# A helical minibinder against a bacteriophage head-tail adaptor

A phenylalanine in a loop near the N terminus marks this site on the head-tail adaptor of a Clostridium bacteriophage. A tyrosine lies beside it, and the site continues across strands bearing acidic and aromatic side chains to a helix with basic ones.

Target sequence: MFSYFYNKEVYTITKTKVKNDLGQLVESYSKDKSFKADIQSLTEKSMTRTWGRNLEATLEMYTDIALKVDDIVLYNNETYVIEARVNWDSYSIYALKECDINVTK

Starting binder, with three helices and 76 residues: PSEKEKEEMKKILVEMLLELLEMQDEIKRLEKEDKKEAKRVEKEYIEKKREFRFLAHDYGVDLKDVYEEVDKILAQ

Computed backbone of the complex, before any changes:
């Protein structure tokens, strides 16, 4: 919910099926809900102390919002898939891996 | 950690949070005057923020308690 550090705008991404001009159902990705989070680079120290393993993720996201592995978020106009999560007493930590998905506005 | 150790760590975390908030303001000011220095201070800020979170987790200190105490201090 609230933190002195949650100052980054992040959107959840919803996958839906929409009809194209040829009448075919194709997957479409769009912004859903926005929330505030703290986001910073994932470091070797983080991989050791927080995750206990190597990850492909490049960012860590701190938030109270409940998300799942494989969920997709949009931050700073780039899409990220959640590679891993860990719940600490006061908040959740998510490892974000950049993914190549086109988001409709 | 004992209850005494948690209470002592809570006091340390309160001071650390106050320092982190001062660094936030310093970064904002430096972005206008010296972007190189702003990036250097931001790097320090991120590392100190990470230490703050690790300490709270390691000692089992609820950050909501730390935030509430800092809120009281800043409201004075």
């Amino acid at each position: 919910m609230f933190s002195y550090f949650y100052n980054k705008e992040v959107y959840t991404i919803t996958k839906t099926k929409v009809k194209n001009d040829l009448g075919q159902l194709v997957e479409s990705y769009s912004k859903d809900k926005s929330f505030k989070a703290d986001i910073q680079s994932l470091t070797e120290k983080s991989m050791t102390r927080t995750w206990g393993r190597n990850l492909e993720a490049t960012l860590e996201m701190y938030t109270d919002i409940a998300l799942k592995v494989d969920d997709i978020v949009l931050y700073n106009n780039e899409t990220y898939v959640i590679e891993a999560r860990v719940n600490w007493d006061s908040y959740s930590i998510y490892a974000l891996k950049e993914c190549d998905i086109n988001v409709t506005k | 950690p004992s209850e005494k150790e948690k209470e002592e760590m809570k006091k340390i975390l309160v001071e650390m949070l106050l320092e982190l908030l001062e660094m936030q303001d310093e970064i904002k000011r430096l972005e206008k005057e010296d972007k190189k220095e702003a990036k250097r201070v931001e790097k320090e800020y991120i590392e100190k923020k990470r230490e703050f979170r690790f300490l709270a987790h390691d000692y089992g200190v609820d950050l909501k308690d730390v935030y509430e105490e800092v809120d009281k201090i800043l409201a004075q």

All structures and binding outcomes here are computed predictions, and none comes from an assay.

Helices 1 and 3 of the binder meet the loop carrying target Y4 and F5, while helix 2 reaches from F5 to target D38, E60, R49 and W88. Each mutant is made from the baseline, the best design so far, and compared with it. Its mutations carry forward only if it becomes the new baseline.

## I46P and R53E

In binder helix 2, I46 grazes target Q40, while R53 forms a salt bridge with target D38 and rests against Y62 and Y91. The mutant is a far poorer predicted binder, with no reliable pose. Proline probably disrupts the helix, and glutamate would put a negative charge beside D38. Either could be enough.

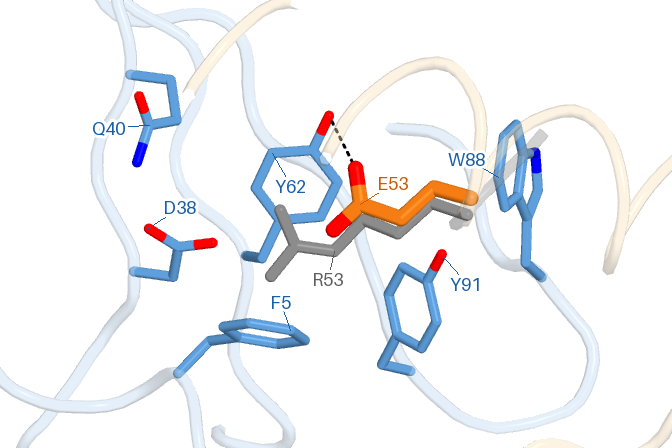
R53E beside target D38, Y62 and Y91, with the old side chain gray, the new one orange and target residues blue. Each close-up shows one of several predicted models, with close polar atoms joined by dashes; a bond that most other predictions lack is treated as absent in the text.

## L20Y, Y45L, E47R and F54S

Binder L20 lies against target F5, which binder Y45 only brushes. E47 has no steady partner, and F54 meets target R49 and W88. Together the mutations give a much poorer predicted binder that cannot be placed with confidence. Serine gives up an aromatic surface and tyrosine may crowd F5, but their effects are not separated.

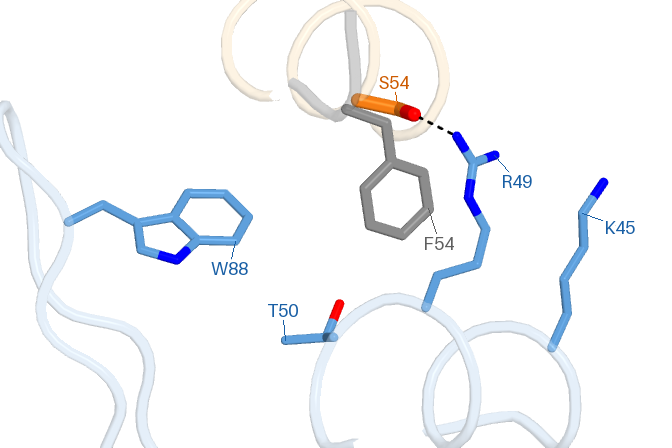
F54S with target K45, R49, T50 and W88.

## E44V and F52W

Both mutations fall in helix 2, where E44 makes no lasting target contact and F52 touches target F5. As a predicted binder, the mutant is about equal to the baseline, which stays. V44 also lacks a partner, and W52 still meets F5, so the larger ring seems tolerated without adding much.

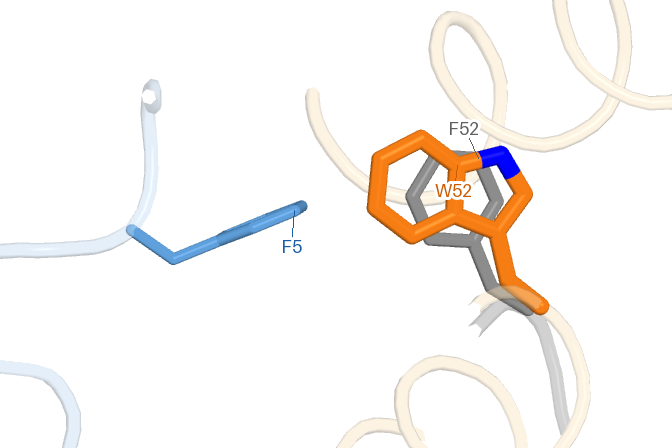
F52W next to target F5.

## L17F and R50K

L17, in helix 1, sits against target Y4 and F5. Binder R50 pairs with target E60 and hydrogen-bonds to S46 and the backbone of S41. This mutant is a poorer predicted binder, and its pose is uncertain. Lysine may be unable to reproduce arginine's spread of hydrogen bonds, or phenylalanine may be too bulky beside the target's rings.

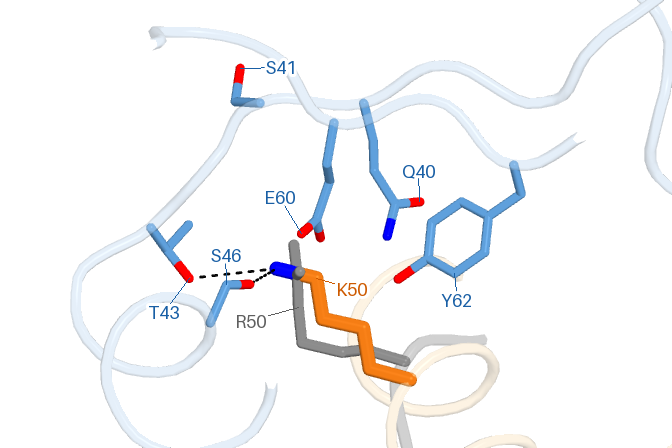
R50K among target S41, S46 and E60.

## E51D and F54Y

On helix 2, E51 has no steady partner, and F54 leans on target R49 and W88. The result is a better predicted binder and becomes the baseline. D51 forms a salt bridge with target K45. Y54 keeps the old ring's contacts, also touches K45, and hydrogen-bonds to target T50. The gain plausibly comes from adding polar contacts while preserving packing, though neither mutation can be credited alone.

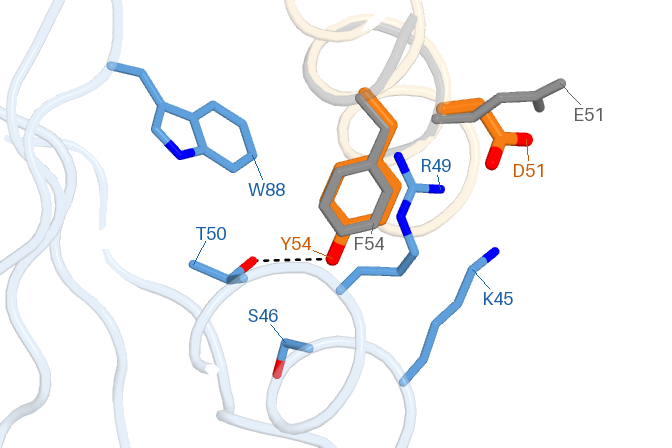
F54Y and E51D facing target K45, R49, T50 and W88.

## E47A, K48M, R53W and Y54A

Binder E47 skims target K45, and K48 has no regular contact. R53 engages target D38, Y62 and Y91, and Y54 engages target K45, R49, T50 and W88. A far poorer predicted binder results, without a dependable pose. Replacing the two well-connected residues is the likeliest cause, since it removes both a charge pair and the tyrosine's broad contact.

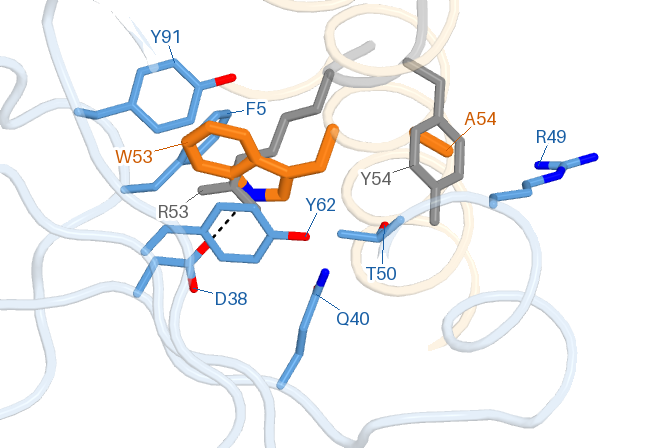
R53W and Y54A with target D38, R49, T50, Y62 and Y91.

## K49N, Y54L, L63S and D71E

Binder K49 touches target F5 and pairs with D38, while Y54 spans the target's helix and W88. In helix 3, L63 contacts target S90 and Y91, and D71 hydrogen-bonds to target Y4. The mutant is a much poorer predicted binder and finds no convincing placement. The loss of a positive charge and of nonpolar surface may weaken several parts of the interface at once.

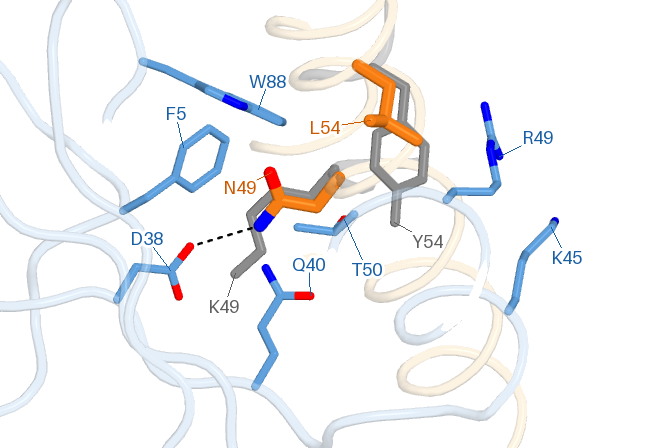
Y54L and K49N near target F5, D38, R49 and W88.

## R53Y and Y54A

These neighbors in helix 2 serve different patches: R53 meets target D38, Y62 and Y91, and Y54 meets the target's helix and W88. Changing both makes a poorer predicted binder. Y53 lies against target F5, Y62 and Y91 but offers D38 a hydrogen bond in place of a salt bridge. A54 reaches only target R49, and binder L63 loses its backbone bond to target S90. The new ring apparently cannot repay these losses.

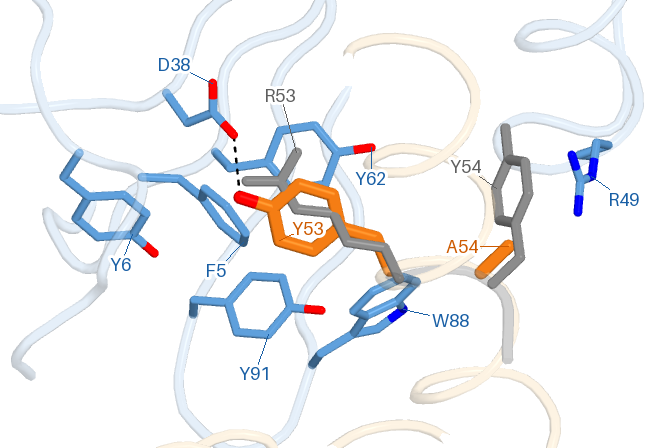
R53Y and Y54A with target F5, D38, R49, Y62 and Y91.

## E7A, E42K, F52W and Y67D

Binder E7 and E42 make no steady target contact. F52 touches target F5, and Y67, in helix 3, rests on target S3 and Y4 with a hydrogen bond to S3. The mutant is a better predicted binder, and all four mutations carry forward.

W52 keeps F5, which binder Y45 now also meets, while D67 retains only Y4. Binder R53 leaves target Y91, and L63 loses its backbone bond to target S90. These contacts do not readily explain the gain, and F52W makes little difference in its earlier pairing with E44V.

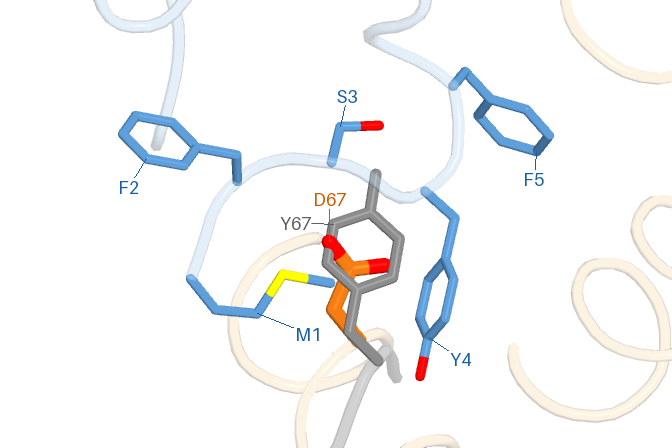
Y67D beside target S3, Y4 and F5.

## L17I, I46Y, H57V and D71F

Binder L17 touches target Y4 and F5, I46 grazes target Q40, H57 rests on target W88, and D71 hydrogen-bonds to Y4. This combination is a poorer predicted binder. I17 adds target F2, Y46 settles against Q40, and F71 meets Y4 without the hydrogen bond, but V57 loses W88. The salt bridges to target E60 and K45 also disappear, suggesting that extra packing near the N terminus does not offset losses across the site.

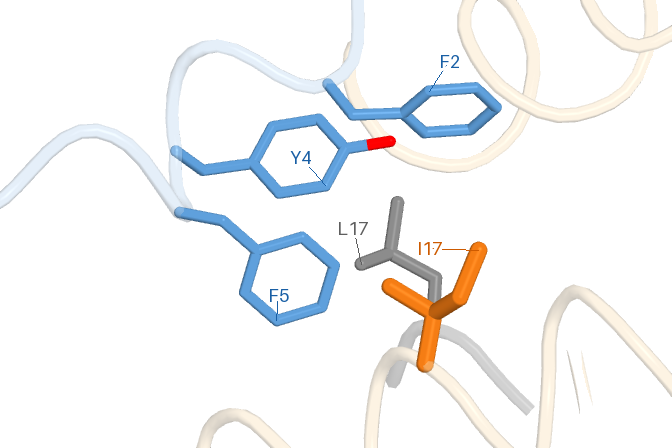
L17I with target F2, Y4 and F5.

## R50H and D62N

Binder R50 pairs with target E60, and D62, in the loop before helix 3, hydrogen-bonds to target S90. The mutations yield a poorer predicted binder. H50 hydrogen-bonds to target Q40 and E60, and N62 scarcely reaches S90. Trading a charge pair for a mostly neutral histidine, or losing the loop's bond, may outweigh a new salt bridge between binder E47 and target K45.

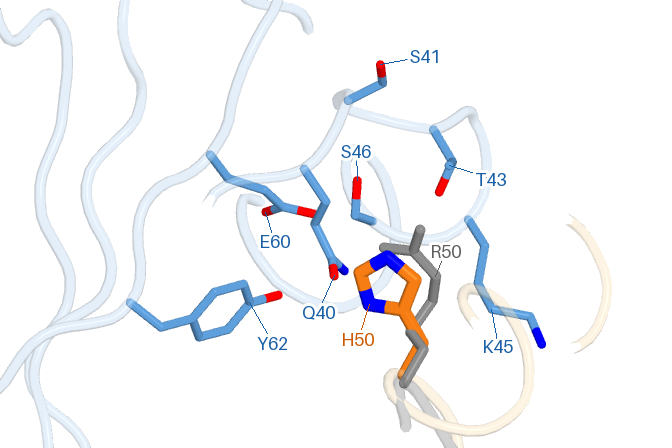
R50H near target Q40, S46 and E60.

## L17S, D51Y, R53E and Y54F

Binder L17 lies on target Y4 and F5. D51 and R53 form salt bridges with target K45 and D38, respectively, and Y54 hydrogen-bonds to target T50. The mutant is a far poorer predicted binder, with no trustworthy pose. Charge reversal beside D38 is a likely contributor, although the other mutations also remove nonpolar surface, a negative charge and a hydroxyl.

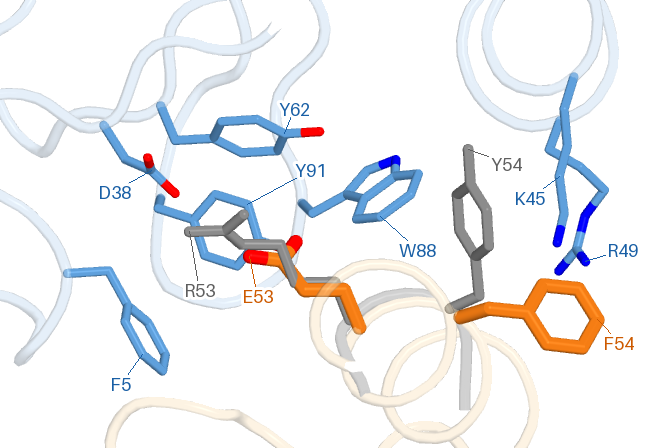
R53E and Y54F, overlaid on the earlier design's pose, with target D38, R49, Y62 and W88.

## H57F and K64A

H57, late in helix 2, contacts target W88, while K64 in helix 3 just brushes target S90. The pair produces a much poorer predicted binder. F57 touches target T50 and W88, and binder Y54 loses both, bonding to target S46 instead. Binder R50 also loses its salt bridge, and D62 approaches the like charge of target D89. The new ring may displace Y54, though a role for K64A is not excluded.

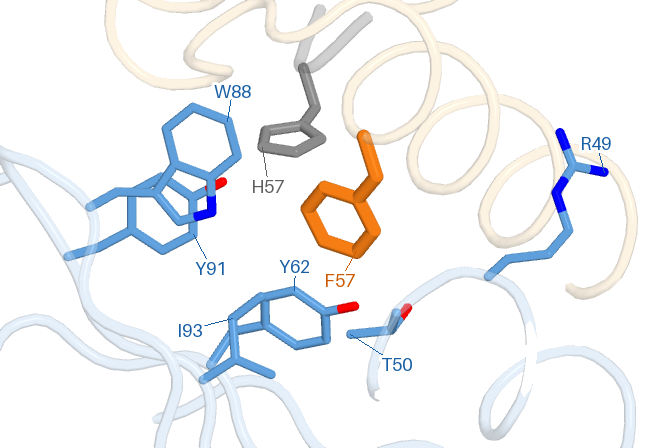
H57F beside target R49, T50 and W88.

## Y54A and H57M

Binder Y54 and H57 share target W88, and Y54 also contacts target K45, R49 and T50. Without them, the design is a far poorer predicted binder. M57 still touches W88, but A54 keeps only R49. The missing tyrosine is the most visible explanation, although methionine may also be an imperfect substitute for histidine.

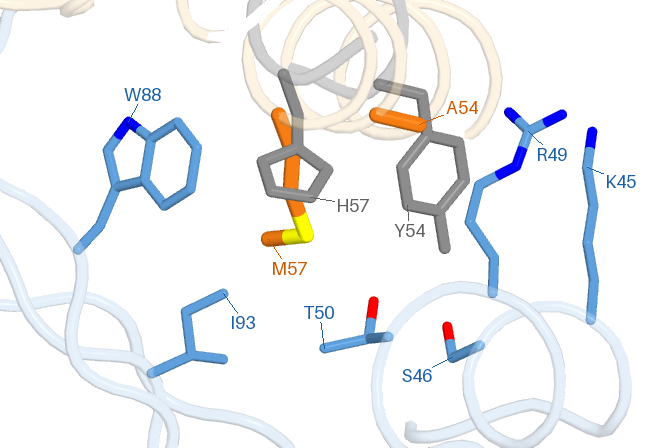
Y54A and H57M with target K45, R49, T50 and W88.

## R53W and D67F

In this baseline, R53 pairs with target D38, hydrogen-bonds to Q40 and lies against Y62. Binder D67 touches target Y4. The mutant is a much poorer predicted binder whose placement is unresolved. Position 67 accommodates a ring in the starting design, so suspicion falls mainly on the bulky, uncharged tryptophan facing D38.

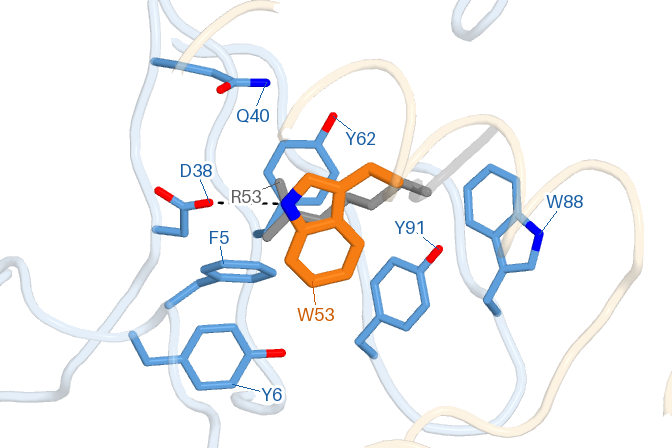
R53W among target D38, Q40, Y62 and Y91.

## Q24I, I46T, K49F and D58T

Binder Q24 touches target F5, and I46 skims target Q40. K49 contacts both and forms a salt bridge with target D38, while D58 pairs with target R49. The outcome is a far poorer predicted binder, lacking a reliable pose. Removing charged partners for both D38 and R49 probably loosens helix 2 from the target.

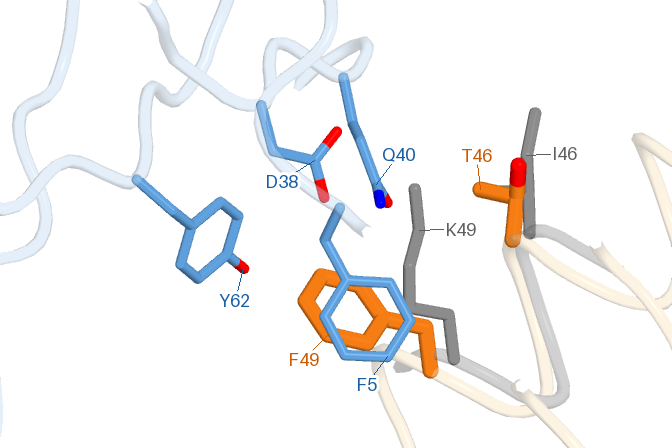
K49F and I46T near target F5, D38, Q40 and Y62.

## Q24R and Y45F

Q24 in helix 1 and Y45 in helix 2 both rest against target F5. This mutant is a better predicted binder and takes over as the baseline. R24 hydrogen-bonds to the backbone of target Y4, as glutamine does in the starting design, and F45 stays on F5. Binder L21, I46 and R53 gain packing against target F5, Q40 and Y91, respectively, though R53 loses its bond to Q40. A closer fit around the target's loop may explain the joint effect.

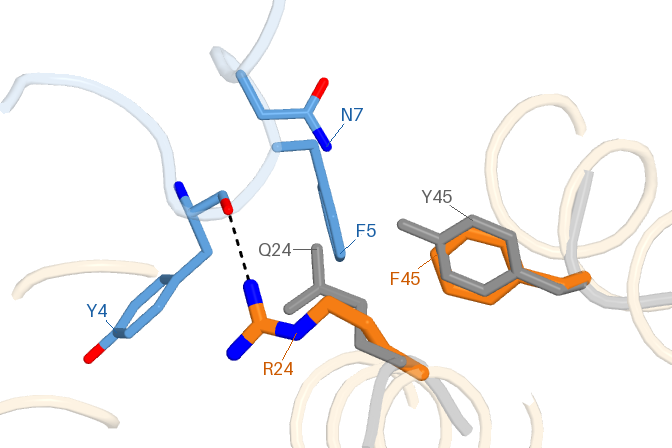
Q24R and Y45F with target Y4, F5 and N7.

## The resulting design

The best design carries E7A, Q24R, E42K, Y45F, E51D, F52W, F54Y and Y67D. It is a far better predicted binder than the starting design, and its interface is modelled with confidence.

Final sequence: PSEKEKAEMKKILVEMLLELLEMRDEIKRLEKEDKKEAKRVKKEFIEKKRDWRYLAHDYGVDLKDVDEEVDKILAQ

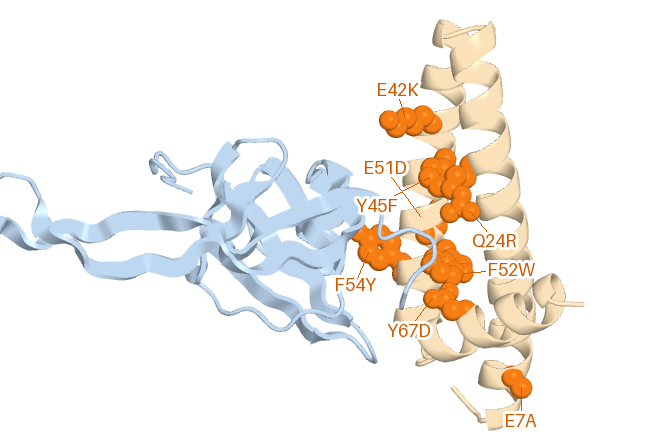
The final complex, with the target pale blue, the binder pale orange and side chains that differ from the start as orange spheres.

## What this target wants from a binder

The predictions favor a nonpolar cradle for target Y4 and F5, built from binder L17, L20, L21, F45, W52, V70 and L74, with hydrogen bonds to Y4 from R24 and D71. Position 52 appears to accept either phenylalanine or tryptophan.

Along helix 2, they favor matched charges: binder K49 and R53 for target D38, R50 for target E60, D51 for target K45, and D58 for target R49. Tyrosine suits position 54, where it covers target R49 and W88 and bonds to T50. Histidine at 57 shares W88 with it, and aspartate at 62 holds target S90.

The changes to avoid appear to be an acidic or aromatic residue at 53, a small or aliphatic one at 54, loss of the positive charge at 49, replacement of R50 or H57, and proline within helix 2. Each is inferred from mutants with several mutations, so the overall pattern is firmer than any single rule: the predictions favor packing around the target's rings that leaves the neighboring salt bridges intact.